Q: The target is a glycosyltransferase from Eubacteriales, and this sequence may be one domain of it: MTNKEKNFASAVVYIHNAENRVEIFLTTIMEVMEENFEHSEIICVNDSSDDNSLNLIKKVSVLASTTSISVINMSYFHGLELSMNAGVDMSIGDFVFEFDNTYVSASKDGV
The binder is an antibody Fv, each chain numbered straight through from its first residue, and it starts as: VH: QVQLQQSGAELMNPGASVKISCKSTGYTSTKYKIEWVKQRPGHGLEWMGEIWPLIDITNHNEKFKGKAIFTADASSNTAYMELSSLTSEDSAVYYCARSDFPRPNILEYWGQGTLVTVSA VL: DVLMTQTPLSLPVSLGDQASISCRSSQTLQGIFGEYFVEWYLQKPGQSPKLLIYKLSNRASGVPDRVSGSGSGTDFTLKISRVEAEDLGVYYCFQANQKPSTFGGGTKLEIK

Computed backbone of the complex, before any changes:
Amino acid sequence: MTNKEKNFASAVVYIHNAENRVEIFLTTIMEVMEENFEHSEIICVNDSSDDNSLNLIKKVSVLASTTSISVINMSYFHGLELSMNAGVDMSIGDFVFEFDNTYVSASKDGV
Amino acid sequence: QVQLQQSGAELMNPGASVKISCKSTGYTSTKYKIEWVKQRPGHGLEWMGEIWPLIDITNHNEKFKGKAIFTADASSNTAYMELSSLTSEDSAVYYCARSDFPRPNILEYWGQGTLVTVSA
Amino acid sequence: DVLMTQTPLSLPVSLGDQASISCRSSQTLQGIFGEYFVEWYLQKPGQSPKLLIYKLSNRASGVPDRVSGSGSGTDFTLKISRVEAEDLGVYYCFQANQKPSTFGGGTKLEIK
């Protein structure tokens, strides 16, 4: 059954020094985007991480099947707000969802 | 349907190394993790670490970094854990467990365990 | 590291009793969509652990409906409404929301 939303959805994801969480963070977002949207993208905004986060983003992104995955690398630390603005500016979706580790701003119903 | 078969029990001398295998059989995808779990006699379960063969990611519990090495052979659907510099503290049952994408980290399939005994 | 603290360590019951096992995490296990990354495993004597409950409250295949999981925040509970002999063993809670993944210390469900 293909009861998926047909409008394009963008997930903008903030990442800074999240090597211990990024695997489950991204795989969870991938599962939801691929289950609920026919067309989707994930934009990872890497805010100058100095741990293994960027390498893990690249490796984990191989698991995606229908969602396109992009990475924006901030050249120096900008913080959540400016980094997410950059990610949103690059998004092409009709719906744009913002995610970070410090709070959840969207639910499946709030998309 | 997926079954994990581990190699047999090992009786080892202190200071030696041992390599434990964990073979997946049945229908399986390539998007999976193998997790390794230690259980000393009379103790609980302790997560040692994991390997994602497809995307070449390994993670260790810091306690086992330098003690355990995780490898895999995708052509034979077999994962391995090698324990080095064995001491009596390494005497335990070692389990492998498997989780498949999209639900990684949910240990749905477990091997039968491999008893490693390190003589005093 | 996320600590998983189980209570009680031992839970003696009579067959037919309700059993309740608690697990407390040192950090929230809530994911970004409101789900909880908490699993429960049962290890019967002489056997490998088996998955009972995943993501807080979902029963694995073959797990009877008398076994249920619940909780929120950092407090999680496994309940067995009518204990049968096949329920005896050691129960472990587990998290993999943050590496390293961690097990609780275990709760032994045994006959009085």
Every structure and every binding outcome discussed here is computed by a model; none has been measured. I only have budget for variants that improve binding. Does the first design, with the mutations F33G in CDR-L1 and K55T in CDR-L2, both in VL, qualify?

A: It doesn't; predicted binding goes down. In the parent, VL F33 packs against the target's T28, I29, V32 and F99, while VL K55 forms a salt bridge with the target's E31. G33 keeps only a marginal touch on V111, and T55 has no lasting contact. The modelled pose also moves, and VH K33 loses its salt bridge with the target's E23. A likely reason is that glycine has no side chain to fill the space of a phenylalanine, though the two mutations can't be separated. The starting design stays the parent.

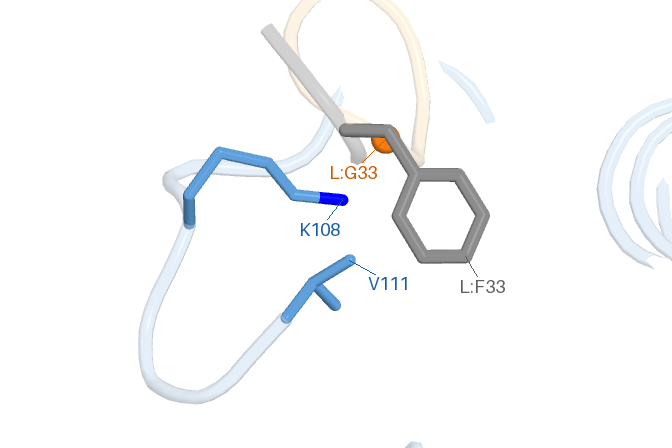
VL F33G, with the old binder laid onto the new pose and the target's K108 and V111 drawn; the old side chain is gray, the new one orange and the target's residues blue. Here and below, any dashes link polar atoms that lie close in one sampled model; the text follows the consensus of the predictions, so the two can differ.

Q: Rank the design with VH K33I, in CDR-H1, and VL Q98R, in CDR-L3, against the parent: which binds the target more strongly?

A: The parent, by a large predicted margin. Its VH K33 forms a salt bridge with the target's E23, and its VL Q98 lies against the target's R21. The model doesn't settle on a placement for the variant, so there are no new contacts to read. Charge may explain the drop: isoleucine can't pair with E23, and an arginine at VL 98 would bring a second positive charge towards R21. How much each mutation contributes is unknown. The parent is unchanged.

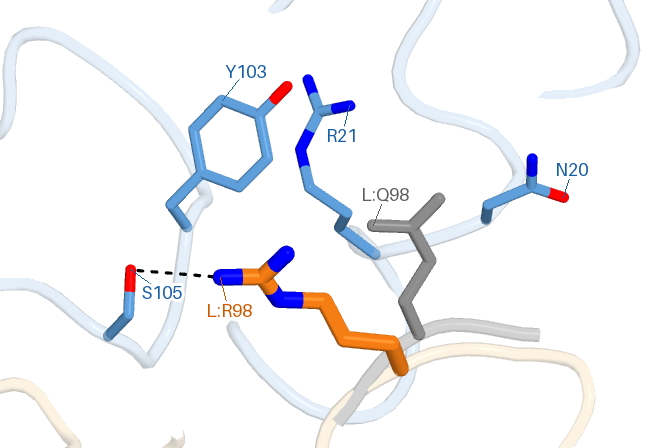
VL Q98R, with the target's N20, R21, Y103 and S105 drawn.

Q: Does combining VH W52Y, in CDR-H2, with VL I32M, in CDR-L1, leave binding intact?

A: No, the model expects it to impair binding. VH W52 packs on the target's E23 and L63 and also hydrogen-bonds to E23. Y52 keeps the packing but not the hydrogen bond. VL M32 touches the same three target residues as I32 did: F25, I29 and F99. Elsewhere, VH F101 loses T27 and VL F37 loses I24. The missing hydrogen bond to E23 is a plausible cause, but the pairing leaves the share of each mutation open. The parent stays.

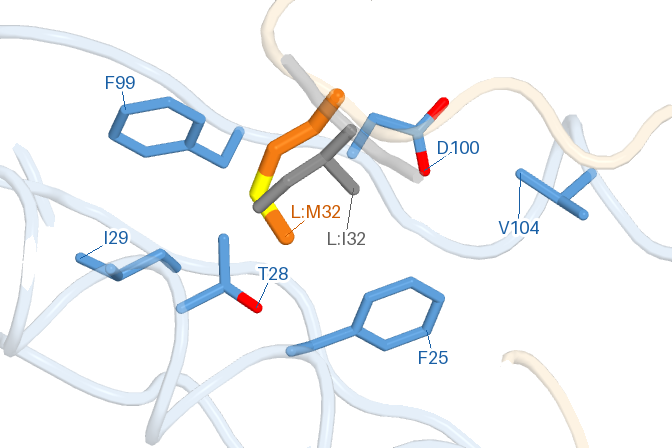
VL I32M, with the target's F25, T28, I29, F99, D100 and V104 drawn.

Q: Does the design with VH N105K, in CDR-H3, and VL F33H, in CDR-L1, strengthen the binding of the binder to the target?

A: No, predicted binding gets much weaker. VH N105 only grazes the target's E23 and I24, whereas VL F33 is well buried against T28, I29, V32 and F99. The variant has no dependable modelled pose, so what K105 and H33 would touch is unknown. Histidine is more polar than phenylalanine, which may suit this largely greasy pocket less well. That is an inference, and K105 could also be involved. The parent carries on as it was.

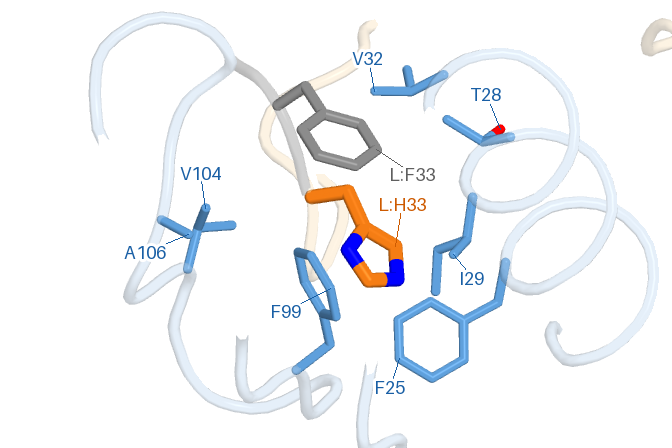
VL F33H, with the variant laid onto the earlier design's pose and the target's T28, I29, V32 and F99 among the residues drawn.

Q: On the same budget, does a design with two VL mutations, F37M in CDR-L1 and N97S in CDR-L3, qualify?

A: It doesn't; binding is predicted to stay flat. F37 packs on the target's I24 in the parent, and N97 skims N20, R21 and I24. Neither M37 nor S97 holds a steady contact. Around them, VL Q98 comes off R21, and VL K99 trades its backbone pairing and packing with N20 for packing on I24. VH N59 gains a hydrogen bond to E23. These gains and losses may roughly cancel. With no improvement, the parent is kept.

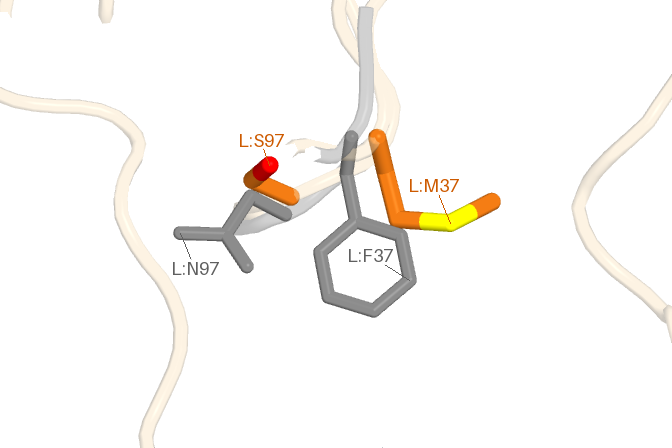
VL N97S and F37M, with the old binder laid onto the new pose; no target residue lies close enough to be drawn.

Q: Rank a triple against the parent: VH L54F in CDR-H2, VL I32T in CDR-L1 and VL N97S in CDR-L3. Which binds more strongly?

A: Neither; the predictions put them about level. VL T32 keeps F99 but gives up the F25 and I29 contacts that I32 makes. VH L54 barely reaches the target's L63 to begin with, and F54 finds nothing steady; nor does S97. VH I55 loses V60, VL Q98 loses R21 and VL K99 loses N20. The one gain is a hydrogen bond from VH N59 to E23. So many lost contacts would suggest a weaker binder, and the contacts alone don't explain the level result. The parent remains.

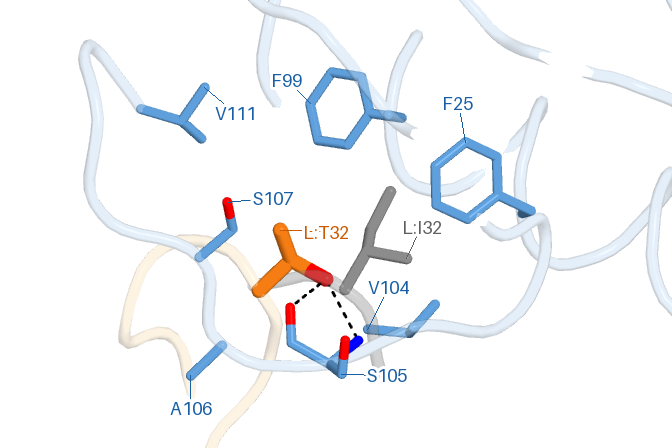
VL I32T, with the target's F25, F99, V104 and S105 among the residues drawn.

Q: Does pairing VH F101E, in CDR-H3, with VL I32M, in CDR-L1, leave binding intact?

A: No, binding is predicted to be impaired. VH F101 packs on the target's T27 and L63, and E101 has no steady contact with either. VL M32 again keeps F25, I29 and F99. VH K31 loses both its hydrogen bond to the backbone of L63 and its packing there, and VH W52 loses its hydrogen bond to E23, though it now packs on T27. A charged glutamate probably suits the greasy L63 poorly, but I32M is present too, so the blame can't be assigned. The parent doesn't change.

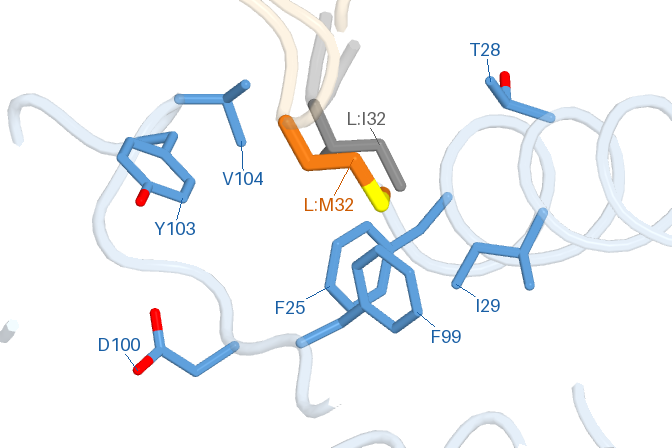
VL I32M, with the target's F25, I29, F99 and Y103 among the residues drawn.

Q: Does the design with I55L and I57L, both in CDR-H2 of VH, strengthen binding?

A: Yes, the model predicts stronger binding. I55 packs on the target's K59, V60, V62 and L63; L55 keeps all but V60. L57 holds the same partners as I57, L56 and K59. The new contact is elsewhere, a salt bridge between VL K99 and the target's E23. Leucine is as greasy as isoleucine, so the patch stays covered, and the added salt bridge may account for the gain. This design becomes the parent, carrying both leucines.

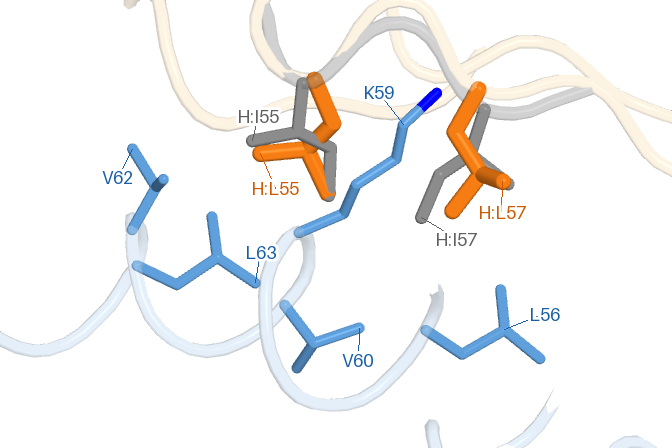
VH I55L and I57L, with the target's L56, K59, V60, V62 and L63 drawn.

Q: With the leucines in place, does adding VH N105S, in CDR-H3, and VL I32P, in CDR-L1, qualify as an improvement?

A: It qualifies; predicted binding goes up. VL P32 keeps the target's F25, I29 and F99 and adds T28. Nearby, the backbone of VL Q30 gains a hydrogen bond to R21. VH position 105 stays marginal: N105 brushes E23 and I24, S105 only E23. Proline is compact and nonpolar, which plausibly fits these neighbours, though the gain belongs to the pair as tested. Both mutations carry forward into the new parent.

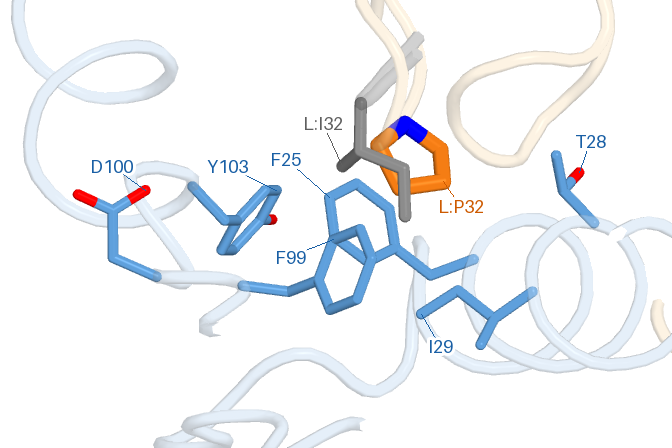
VL I32P, with the target's F25, T28, I29, F99, D100 and Y103 drawn.

Q: Rank the design with G31D and P32D, side by side in CDR-L1 of VL, against this parent: which binds more strongly?

A: The parent, by a wide predicted margin. Its P32 packs on the target's F25, T28, I29 and F99, while G31 just brushes F25. With two aspartates the model gives no reliable pose, so their contacts are unknown. A likely reason is that negative charges are poorly matched to a mostly greasy surface. The parent keeps G31 and P32.

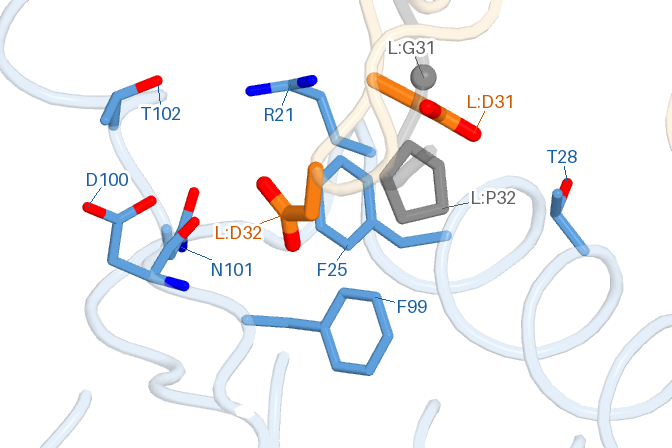
VL P32D and G31D, with the variant laid onto the earlier design's pose and the target's R21, F25, T28 and F99 among the residues drawn.

Q: Does a VL triple, V38I in CDR-L1 with N97L and Q98L in CDR-L3, leave binding intact?

A: Yes, and it is predicted to improve it. N97 only skimmed the target, but L97 packs on F25. L98 keeps Q98's contact with R21 and adds V104. Position 38 touches nothing steadily before or after. In CDR-L1, T28 now packs on the target's Y103, and the backbones of Q30 and G31 both hydrogen-bond to Y103, with Q30 giving up R21. The larger greasy contact from the two leucines may be what helps, though the three mutations were not separated. All three carry forward.

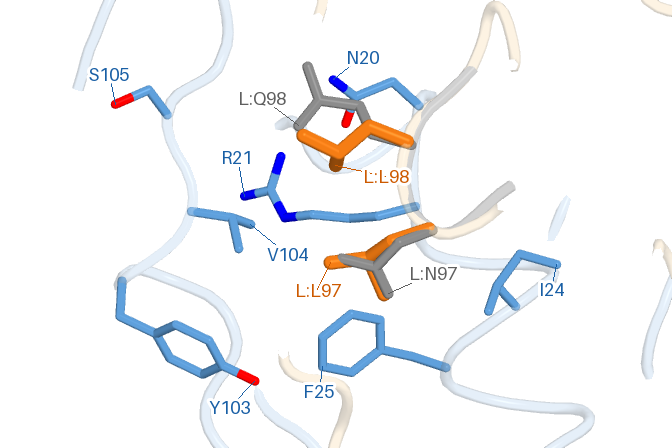
VL Q98L and N97L, with the target's R21, F25, Y103 and V104 among the residues drawn.

Q: Does a design with K31E and K33Q in CDR-H1 of VH, plus F33I in CDR-L1 of VL, strengthen binding?

A: No, predicted binding gets much weaker. VH E31 still packs on the target's L63 but loses K31's hydrogen bond to its backbone. VH Q33 swaps the salt bridge with E23 for a hydrogen bond to K59. VL I33 keeps T28 and V32 but drops I29 and F99. The pose shifts as well, and VH W52 leaves E23 for K59 and V62. Removing two positive charges near E23 is a plausible cause, with F33I a possible contributor. The parent holds.

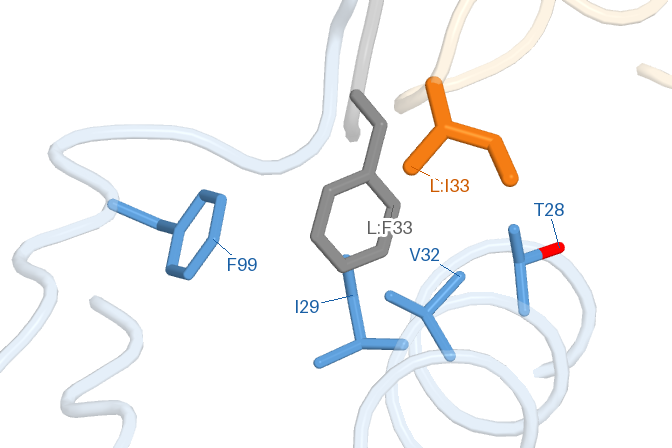
VL F33I, with the target's T28, I29, V32 and F99 drawn.

Q: Does the design with F101L and P104Y, both in CDR-H3 of VH, qualify?

A: It doesn't; binding is predicted to go down. F101 packs on the target's T27, M30 and L63 in this parent, and L101 keeps only L63. Y104 exchanges P104's packing on T27 for packing on E23 and I24 and a hydrogen bond to E23. VH N59 also bonds to E23, yet all three VL contacts with Y103 disappear. Leucine is smaller than phenylalanine, which may explain the lost packing, but the two mutations came together. The parent stays.

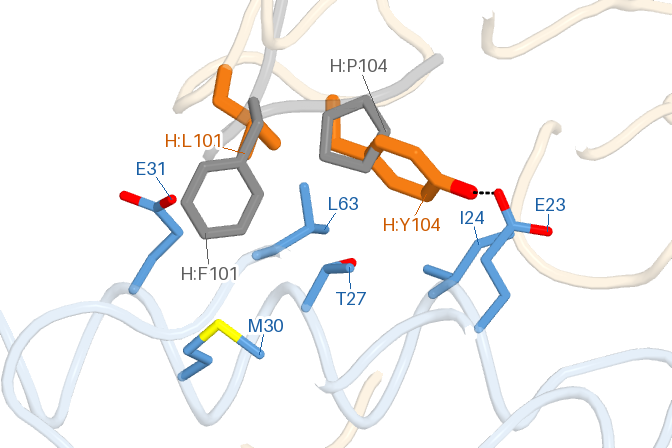
VH F101L and P104Y, with the target's E23, I24, T27, M30, E31 and L63 drawn.

Q: Last, rank this triple against the parent: VH R103K in CDR-H3, VL P32R in CDR-L1 and VL L98P in CDR-L3.

A: The parent is predicted to bind far more strongly. VL P32 packs on the target's F25, T28, I29 and F99, VL L98 packs on R21 and V104, and VH R103 hardly meets E31. The variant's pose can't be trusted, so its contacts stay unknown. Arginine's charge probably suits the greasy surroundings of position 32 badly, but no single mutation can be blamed.

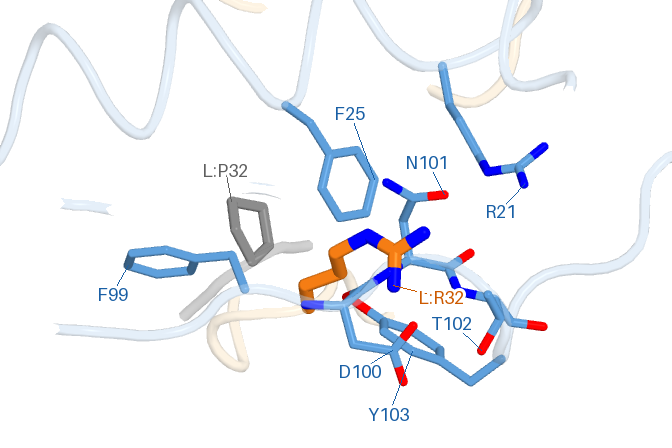
VL P32R, with the variant laid onto the earlier design's pose and the target's R21, F25, F99 and Y103 among the residues drawn.

Q: Which design finishes as the best, and what does it carry?

A: The one with VH I55L, I57L and N105S and VL I32P, V38I, N97L and Q98L. It is predicted to bind far more strongly than the starting design. Its sequence is: VH: QVQLQQSGAELMNPGASVKISCKSTGYTSTKYKIEWVKQRPGHGLEWMGEIWPLLDLTNHNEKFKGKAIFTADASSNTAYMELSSLTSEDSAVYYCARSDFPRPSILEYWGQGTLVTVSA VL: DVLMTQTPLSLPVSLGDQASISCRSSQTLQGPFGEYFIEWYLQKPGQSPKLLIYKLSNRASGVPDRVSGSGSGTDFTLKISRVEAEDLGVYYCFQALLKPSTFGGGTKLEIK

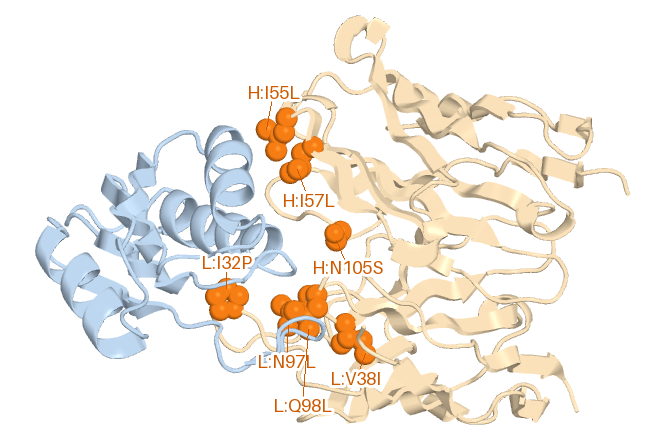
The whole final complex, with the target in pale blue, the binder in pale orange and the side chains that differ from the start shown as orange spheres.

Q: So what does this target want from a binder?

A: The predictions favor positive charge facing the target's E23. VH K33 and VL K99 both pair with it in the final design, and every design that replaces K33 falls far behind, though always alongside other mutations. VH W52 adds a hydrogen bond there. Extra hydrogen bonds to E23 from VH N59 appear only in designs that are level or worse, so they are no sign of a gain by themselves.

Next comes greasy cover. In VH, leucines at 55 and 57 suit the patch around L56, K59, V62 and L63, and F101 is best left aromatic, since glutamate and leucine both appear in weaker designs. In VL, F33 fills a pocket formed by T28, I29, V32 and F99; glycine, histidine and isoleucine there all come with losses. Position 32 favors compact, nonpolar proline. Aspartate and arginine sit in designs that fall far behind, methionine in weaker ones despite unchanged contacts, and threonine in a level one. Leucines at 97 and 98 look favorable, while arginine or proline at 98 is best avoided. Because nearly all of these mutations were tested in combination, each preference is a lead to test singly.